# A nanobody against 7,8-dihydroneopterin aldolase

The surface covered in this study consists of a short helical stretch and a neighbouring loop on 7,8-dihydroneopterin aldolase from Bacillaceae. The binder is a nanobody (VHH), numbered sequentially along its chain rather than by an antibody scheme.

Target sequence: MDKIHVKGMKFYGYHGLYPEENKLGQRYIVHLTIETDLSKAGKTDHMDNSIDYGRIYEVTKEIVEGRARKLVEALAEDIASQLFHAFPTINGINVEIEKPEAPIPGQFDAVGVEIYRENPL

Starting binder: QVQLVETGGGLVQPGGSLKLSCAASGSSIRFYFMGWYRQAPGKQRELVATMNNGGITYSEDSVKGRFTISRDNAKNTVYLQMNSLKPEDTAVYYCNAFPGAFGEERYWGQGTQVTVSS

Predicted complex (target, then binder):
Amino acid sequence: MDKIHVKGMKFYGYHGLYPEENKLGQRYIVHLTIETDLSKAGKTDHMDNSIDYGRIYEVTKEIVEGRARKLVEALAEDIASQLFHAFPTINGINVEIEKPEAPIPGQFDAVGVEIYRENPL
Amino acid sequence: QVQLVETGGGLVQPGGSLKLSCAASGSSIRFYFMGWYRQAPGKQRELVATMNNGGITYSEDSVKGRFTISRDNAKNTVYLQMNSLKPEDTAVYYCNAFPGAFGEERYWGQGTQVTVSS
């Protein structure tokens, strides 16, 4: 399956179970791999046959910078769901969310979650 | 594991100031959201001020402008500067270290008493 990558989208959000997270916020990095057929766009050289990276970014931004979720898993689910609604031609979406500033003892680049969802239609 | 010891509490007149200190050991405070909570007699423990590991701070409305949280990473210590103290600020003040994500347990100090009265 052909893929669109939108990597390293950086946001600031207030998600979490705890008052500190909801009050202070932290940085979130979102990586998307979108499975869709790119052959028609490639053969016709028409944007109408592809998916606009700018629109993908805007949908993702509205969710990450919108209402706070308690769990990053729920945030990832909402991103996948809203992208399927906005772009019905997507076959599957891999969503990776990183929290590079998570206050966990140890030396990390980041912690986070990764989910894959197929289009429910 | 992190261990926390608060100091700097005491008796102070209304309008006075105190600076609380929270010395951490066993781990670096840079790995935690650091904060101050307080508990007045007969009340629930409540958040007073907190800071993330990037230096962004938050203070509750009841203390905003009067209390300031800060840190010294070299001394592994967190502070609460308390100005314009009111009798309503009377409470046991607790330092808190909290790893944030994924449901980790909080670490608490033993607390330090602050009493604001004539």

On the target, Y18 leads into the helical residues P19, E20, K23 and L24, while the loop presents E101, A102, P103, I104 and P105. All structures and outcomes here are computed predictions, and real binding may differ.

## 1. F31Y + F33E

Carrying F31Y + F33E in CDR1, the nanobody is predicted to bind more weakly than the starting design, which remains the running best. One phenylalanine gains a hydroxyl and the other gives way to an acid. Neither design has a reliable placement on the target, so contacts cannot explain the difference.

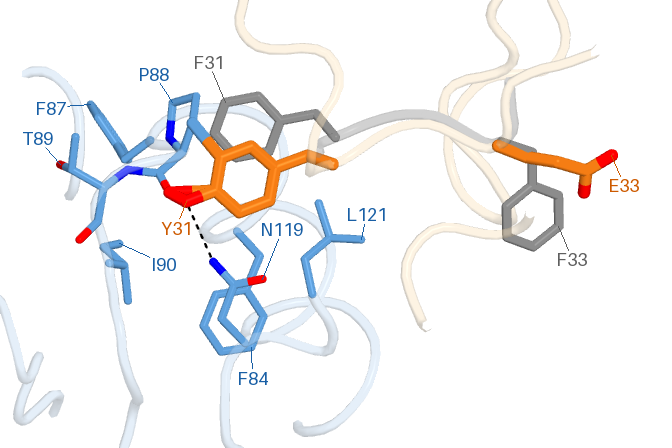
F31Y + F33E near target F84, F87 and P88, with the old binder laid onto the new pose; old side chains are gray, new ones orange and target residues blue. Here and below, any dashes link polar atoms that lie close in one sampled model; a bond that most other predictions lack is treated as absent in the text.

## 2. N52S + N53Y + A101G

In silico, N52S + N53Y + A101G should lower affinity. The changes shorten one CDR2 side chain, make the next aromatic and remove a methyl group from CDR3. The binding geometry is still uncertain and offers no explanation. The starting design stays.

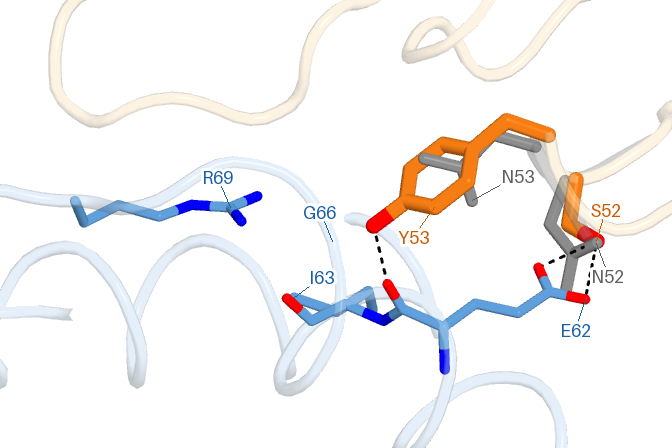
N52S + N53Y near target E62, I63, G66 and R69, with the old binder laid onto the new pose.

## 3. Y58W + P99S

In comparison to the running best, the binder carrying Y58W + P99S shows a predicted gain in affinity. A defined interface now appears: W58 in CDR2 rests against target K23 and L24, and S99 in CDR3 meets target P105.

Tryptophan's broad ring plausibly suits leucine and the hydrocarbon stem of lysine, while removing proline may let CDR3 bend differently. Their contributions cannot be separated, and both are carried forward.

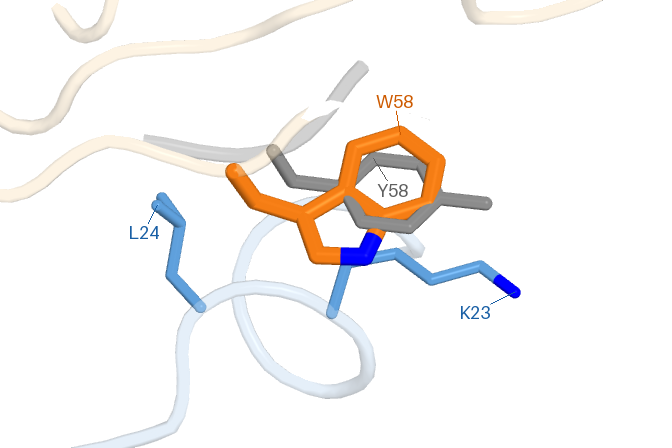
Y58W beside target K23 and L24.

## 4. N53F

In our computational screen, N53F is predicted to strengthen binding greatly. The CDR2 asparagine has no consistent partner, whereas phenylalanine lies against target P103, I104 and P105. Binder framework residue L47 also gains contact with target P19.

The likely reason is that an aromatic ring can cover this nonpolar stretch of loop far better than a small amide. N53F joins the running best.

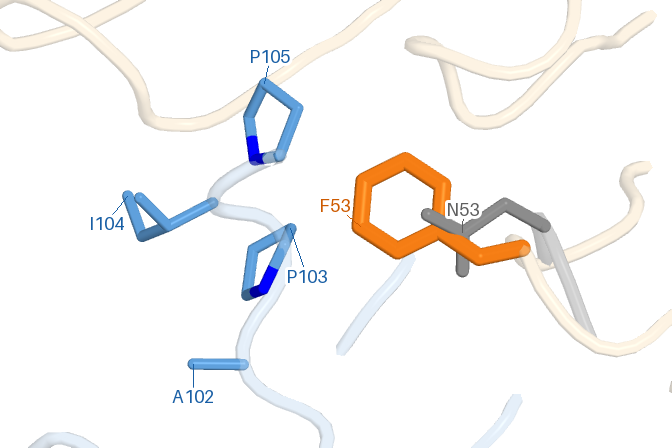
N53F beside target A102, P103, I104 and P105.

## 5. T50D + S99D + G100S

From what the model says, T50D + S99D + G100S likely diminishes binding sharply. In the running best, T50 in CDR2 contacts target E20 and L24. In CDR3, S99 grazes target P103 and P105, and G100 forms a backbone-to-backbone hydrogen bond with target P103.

The candidate cannot be placed reliably. Acids may be unwelcome beside a glutamate and nonpolar residues, but no single change can be blamed. None is kept.

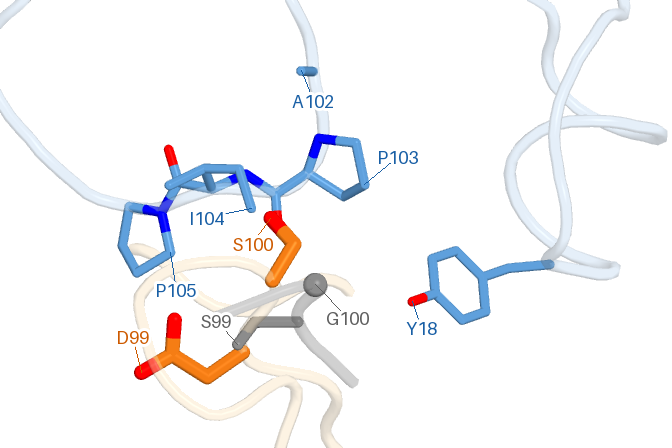
S99D + G100S near target Y18 and A102 to P105, with the variant laid onto the earlier design's pose.

## 6. N52K

Carrying N52K, the nanobody is expected to be a far weaker binder than the running best. The CDR2 asparagine only brushes target L24. Lysine packs against that residue, hydrogen-bonds to the backbone of target G25 and forms a salt bridge with target E101. Meanwhile, the backbone of binder G103 loses its hydrogen bond to target Y18.

These contacts do not readily explain so large a loss, though stripping water from the lysine may cost more than its new interactions repay. N52 stays.

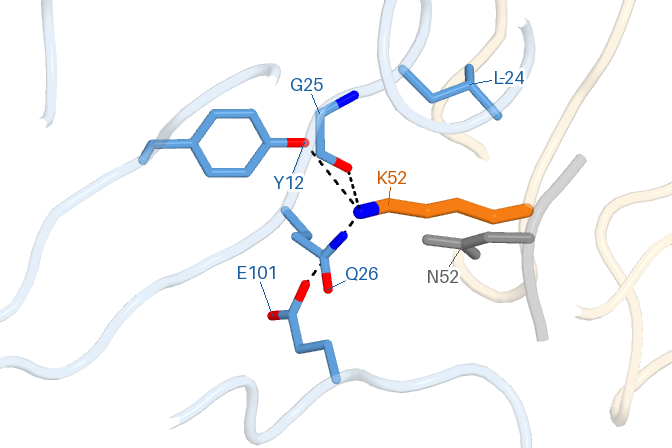
N52K among target Y12, L24, G25, Q26 and E101.

## 7. I56D + S99N + G100L

In silico, I56D + S99N + G100L should raise affinity. In CDR3, L100 keeps the backbone hydrogen bond to target P103 and adds packing against target Y18 and P103. N99 sits more firmly on target P105 than serine does. CDR2 position 56 only skims target L24, before and after.

Leucine filling space beside two rings is a plausible source of the gain, although it is not tested alone. The bond from binder G103 to target Y18 disappears here too, which suggests that it is dispensable. All three changes are carried forward.

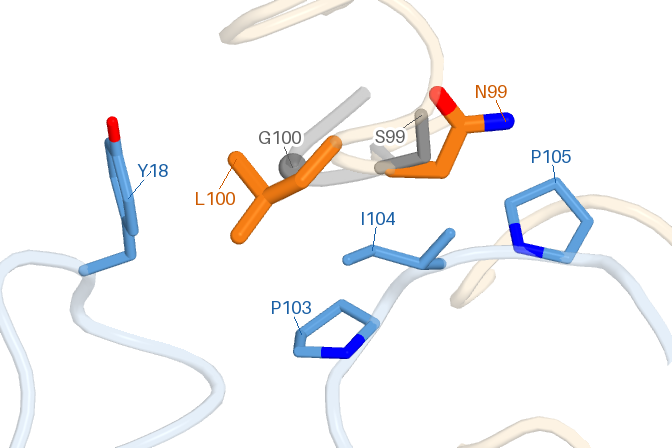
S99N + G100L beside target Y18, P103, I104 and P105.

## 8. L100R + R106I

Compared with the running best, the binder carrying L100R + R106I shows a large loss of predicted affinity. These CDR3 changes remove the leucine lying on target Y18 and P103 and the arginine that forms a salt bridge with target E20. No dependable pose remains. Either loss could be responsible, and both changes are dropped.

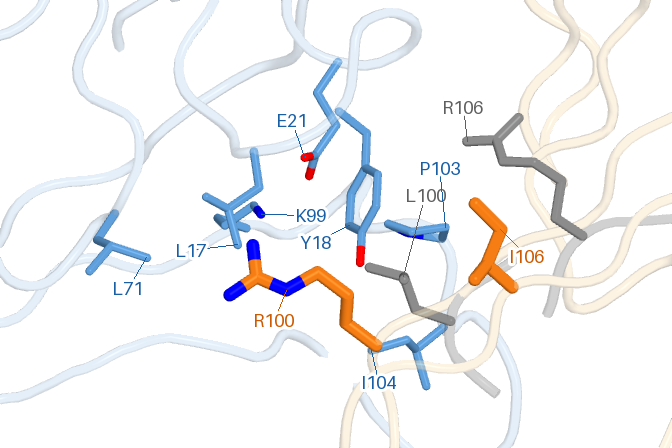
L100R + R106I with target Y18, E21, P103 and I104.

## 9. F53W + E104M + R106H

In our screen, F53W + E104M + R106H is predicted to weaken binding severely. Beforehand, binder F53 covers target P103 to P105, binder E104 leans on target Y18, and binder R106 pairs with target E20.

The candidate has no trustworthy placement. Tryptophan may be too bulky, and a mostly neutral histidine may replace arginine poorly, but neither idea is isolated here. The running best stands.

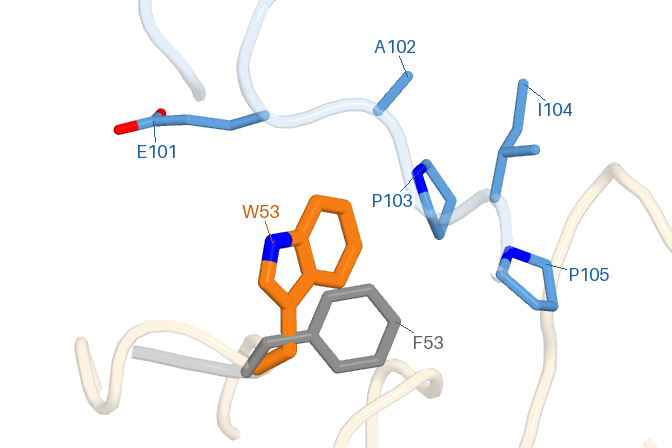
F53W beside target E101 to P105.

## 10. L100P

According to the model, L100P likely diminishes binding greatly. The CDR3 proline contacts target Y18 and E21 but gives up both the packing and the backbone hydrogen bond with target P103. Elsewhere, binder F33, L47 and F53 lose contact with target P103, P19 and I104, respectively.

Proline lacks a backbone NH and restricts the chain's shape, which may break the bond and shift the wider interface. L100 is retained.

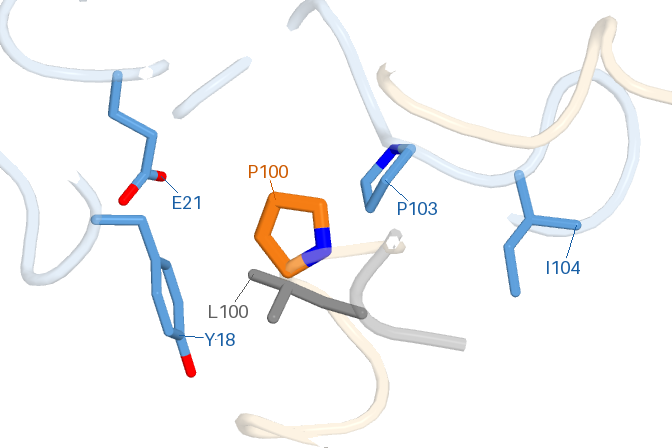
L100P with target Y18, E21, P103 and I104.

## 11. T57D + N99L

Carrying T57D + N99L, the nanobody is predicted to bind much more weakly than the running best. Local contacts hardly differ: CDR2 position 57 still grazes target L24, and CDR3 position 99 still meets target P105.

However, binder F31 and F53 both lose contact with that proline. Leucine may crowd them away, though the new acid could also contribute. Neither change is kept.

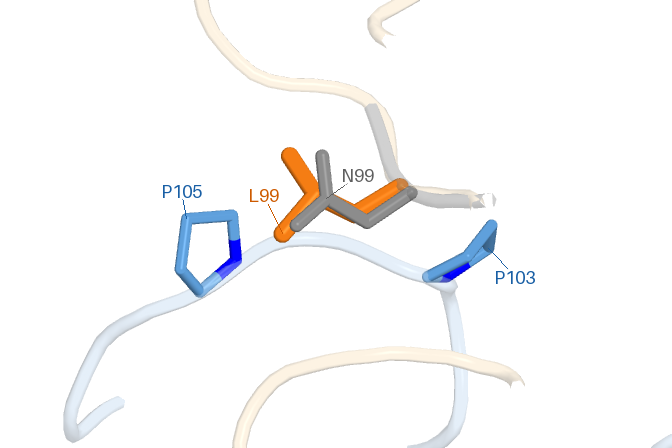
N99L beside target P103 and P105.

## 12. F31Y

In silico, F31Y should leave affinity about the same. Either ring at this CDR1 position rests on target P105, so the hydroxyl appears to add little and cost little. The running best keeps F31.

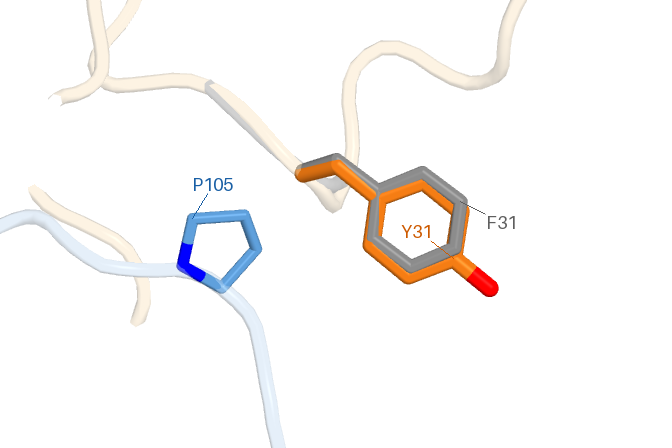
F31Y beside target P105.

## 13. F53N

Relative to the running best, the binder carrying F53N shows a steep fall in computed affinity. Packing across target P103, I104 and P105 gives way to glancing contact with target E101, A102 and P103, and binder F33 loses target L24.

Binder N52 gains packing on target L24 and a hydrogen bond to the backbone of target G25, while binder D56 reaches target Y12. These additions apparently cannot replace the ring, in agreement with candidate 4. F53 stays.

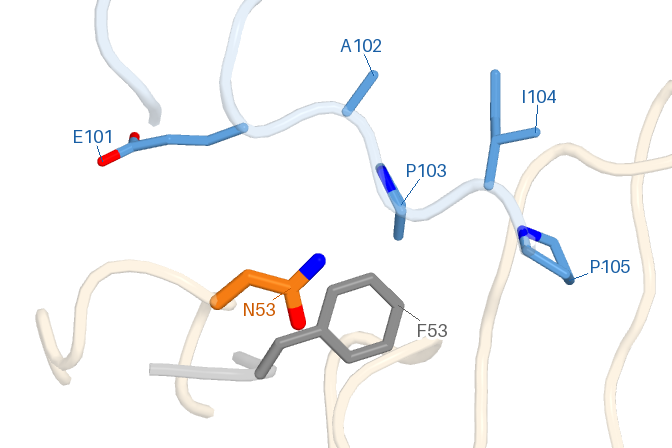
F53N beside target E101 to P105.

## 14. F53N + W58Y

In our computational screen, F53N + W58Y is predicted to weaken binding greatly. N53 trades the ring's packing for a hydrogen bond to the backbone of target E101, while Y58 contacts target K23 and L24 as tryptophan does. Binder F33 gains target Q26 and binder N52 gains target Y12 and L24, but binder L47 leaves target P19.

Because F53N alone already brings a large loss, the effect of W58Y remains unclear. Neither change is adopted.

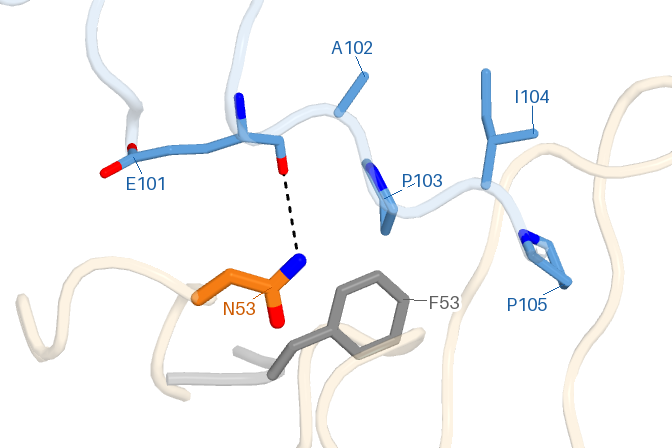
F53N with target E101, A102, P103, I104 and P105.

## 15. R106N

From what the model says, R106N likely diminishes binding. The CDR3 arginine's salt bridge with target E20 disappears, and the shorter, neutral asparagine finds no lasting partner. Binder T50 also loses contact with that glutamate. This single change suggests that arginine's charge and reach are useful here, and R106 is retained.

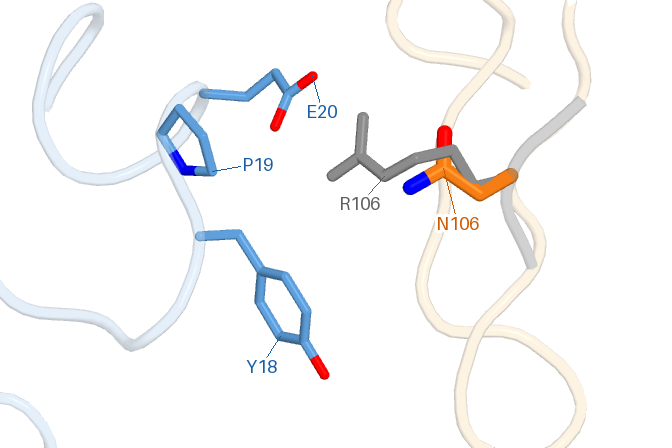
R106N near target Y18, P19 and E20.

## 16. M51F + L100I + E104M

Carrying M51F + L100I + E104M, the nanobody is expected to bind far more weakly than the running best. Before the changes, M51 in CDR2 makes only marginal contact with target L24. In CDR3, L100 and E104 both lie against target Y18, and L100 also holds target P103.

The candidate's position on the target is uncertain, so contacts cannot identify the cause. Isoleucine's branching near the backbone is one possibility. The changes are discarded.

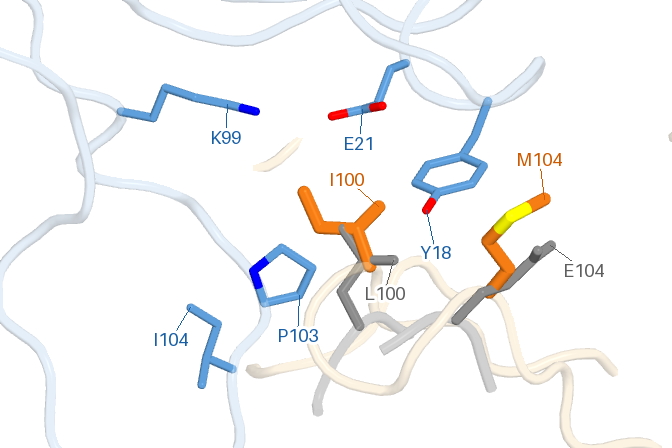
L100I + E104M with target Y18, E21, K99, P103 and I104.

## The resulting design

The best design overall is candidate 7, which differs from the start by N53F + I56D + Y58W + P99N + G100L. It has a confidently modelled interface and is predicted to bind far better than the starting nanobody.

Final sequence: QVQLVETGGGLVQPGGSLKLSCAASGSSIRFYFMGWYRQAPGKQRELVATMNFGGDTWSEDSVKGRFTISRDNAKNTVYLQMNSLKPEDTAVYYCNAFNLAFGEERYWGQGTQVTVSS

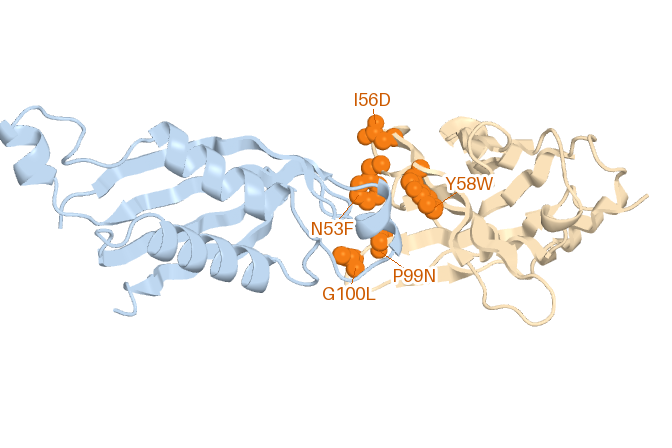
The whole final complex, with the target pale blue, the binder pale orange and side chains that differ from the start as orange spheres.

## What this target asks of a binder

The predictions favor nonpolar cover for the target loop from P103 to P105. Phenylalanine at binder position 53 has the clearest support, since introducing it helps greatly and reversing it hurts greatly. Binder F31, N99 and A101 also gather around target P105, and position 31 accepts tyrosine as well. At binder position 100, the favored residue is leucine, which spans target Y18 and P103 while preserving a backbone hydrogen bond. Binder F98 and E104 add further packing on target Y18.

On the helical side, the predictions favor a long, positive side chain at binder position 106 to pair with target E20, which also hydrogen-bonds to framework Y37. Binder F33 and T50 contact target E20 and L24, binder L47 meets target P19, and the binder's aromatic W58 covers target K23 and L24. W58, D56, N99 and L100 all enter alongside other changes, so their individual benefits are less certain.

The predictions argue against lysine at binder position 52, proline at 100, and asparagine at 53 or 106. Combinations that put new charges at 33, 50, 57, 99 or 100 also fare poorly, though the blame cannot be assigned. Across these candidates, new polar contacts do not make up for lost packing on the target loop.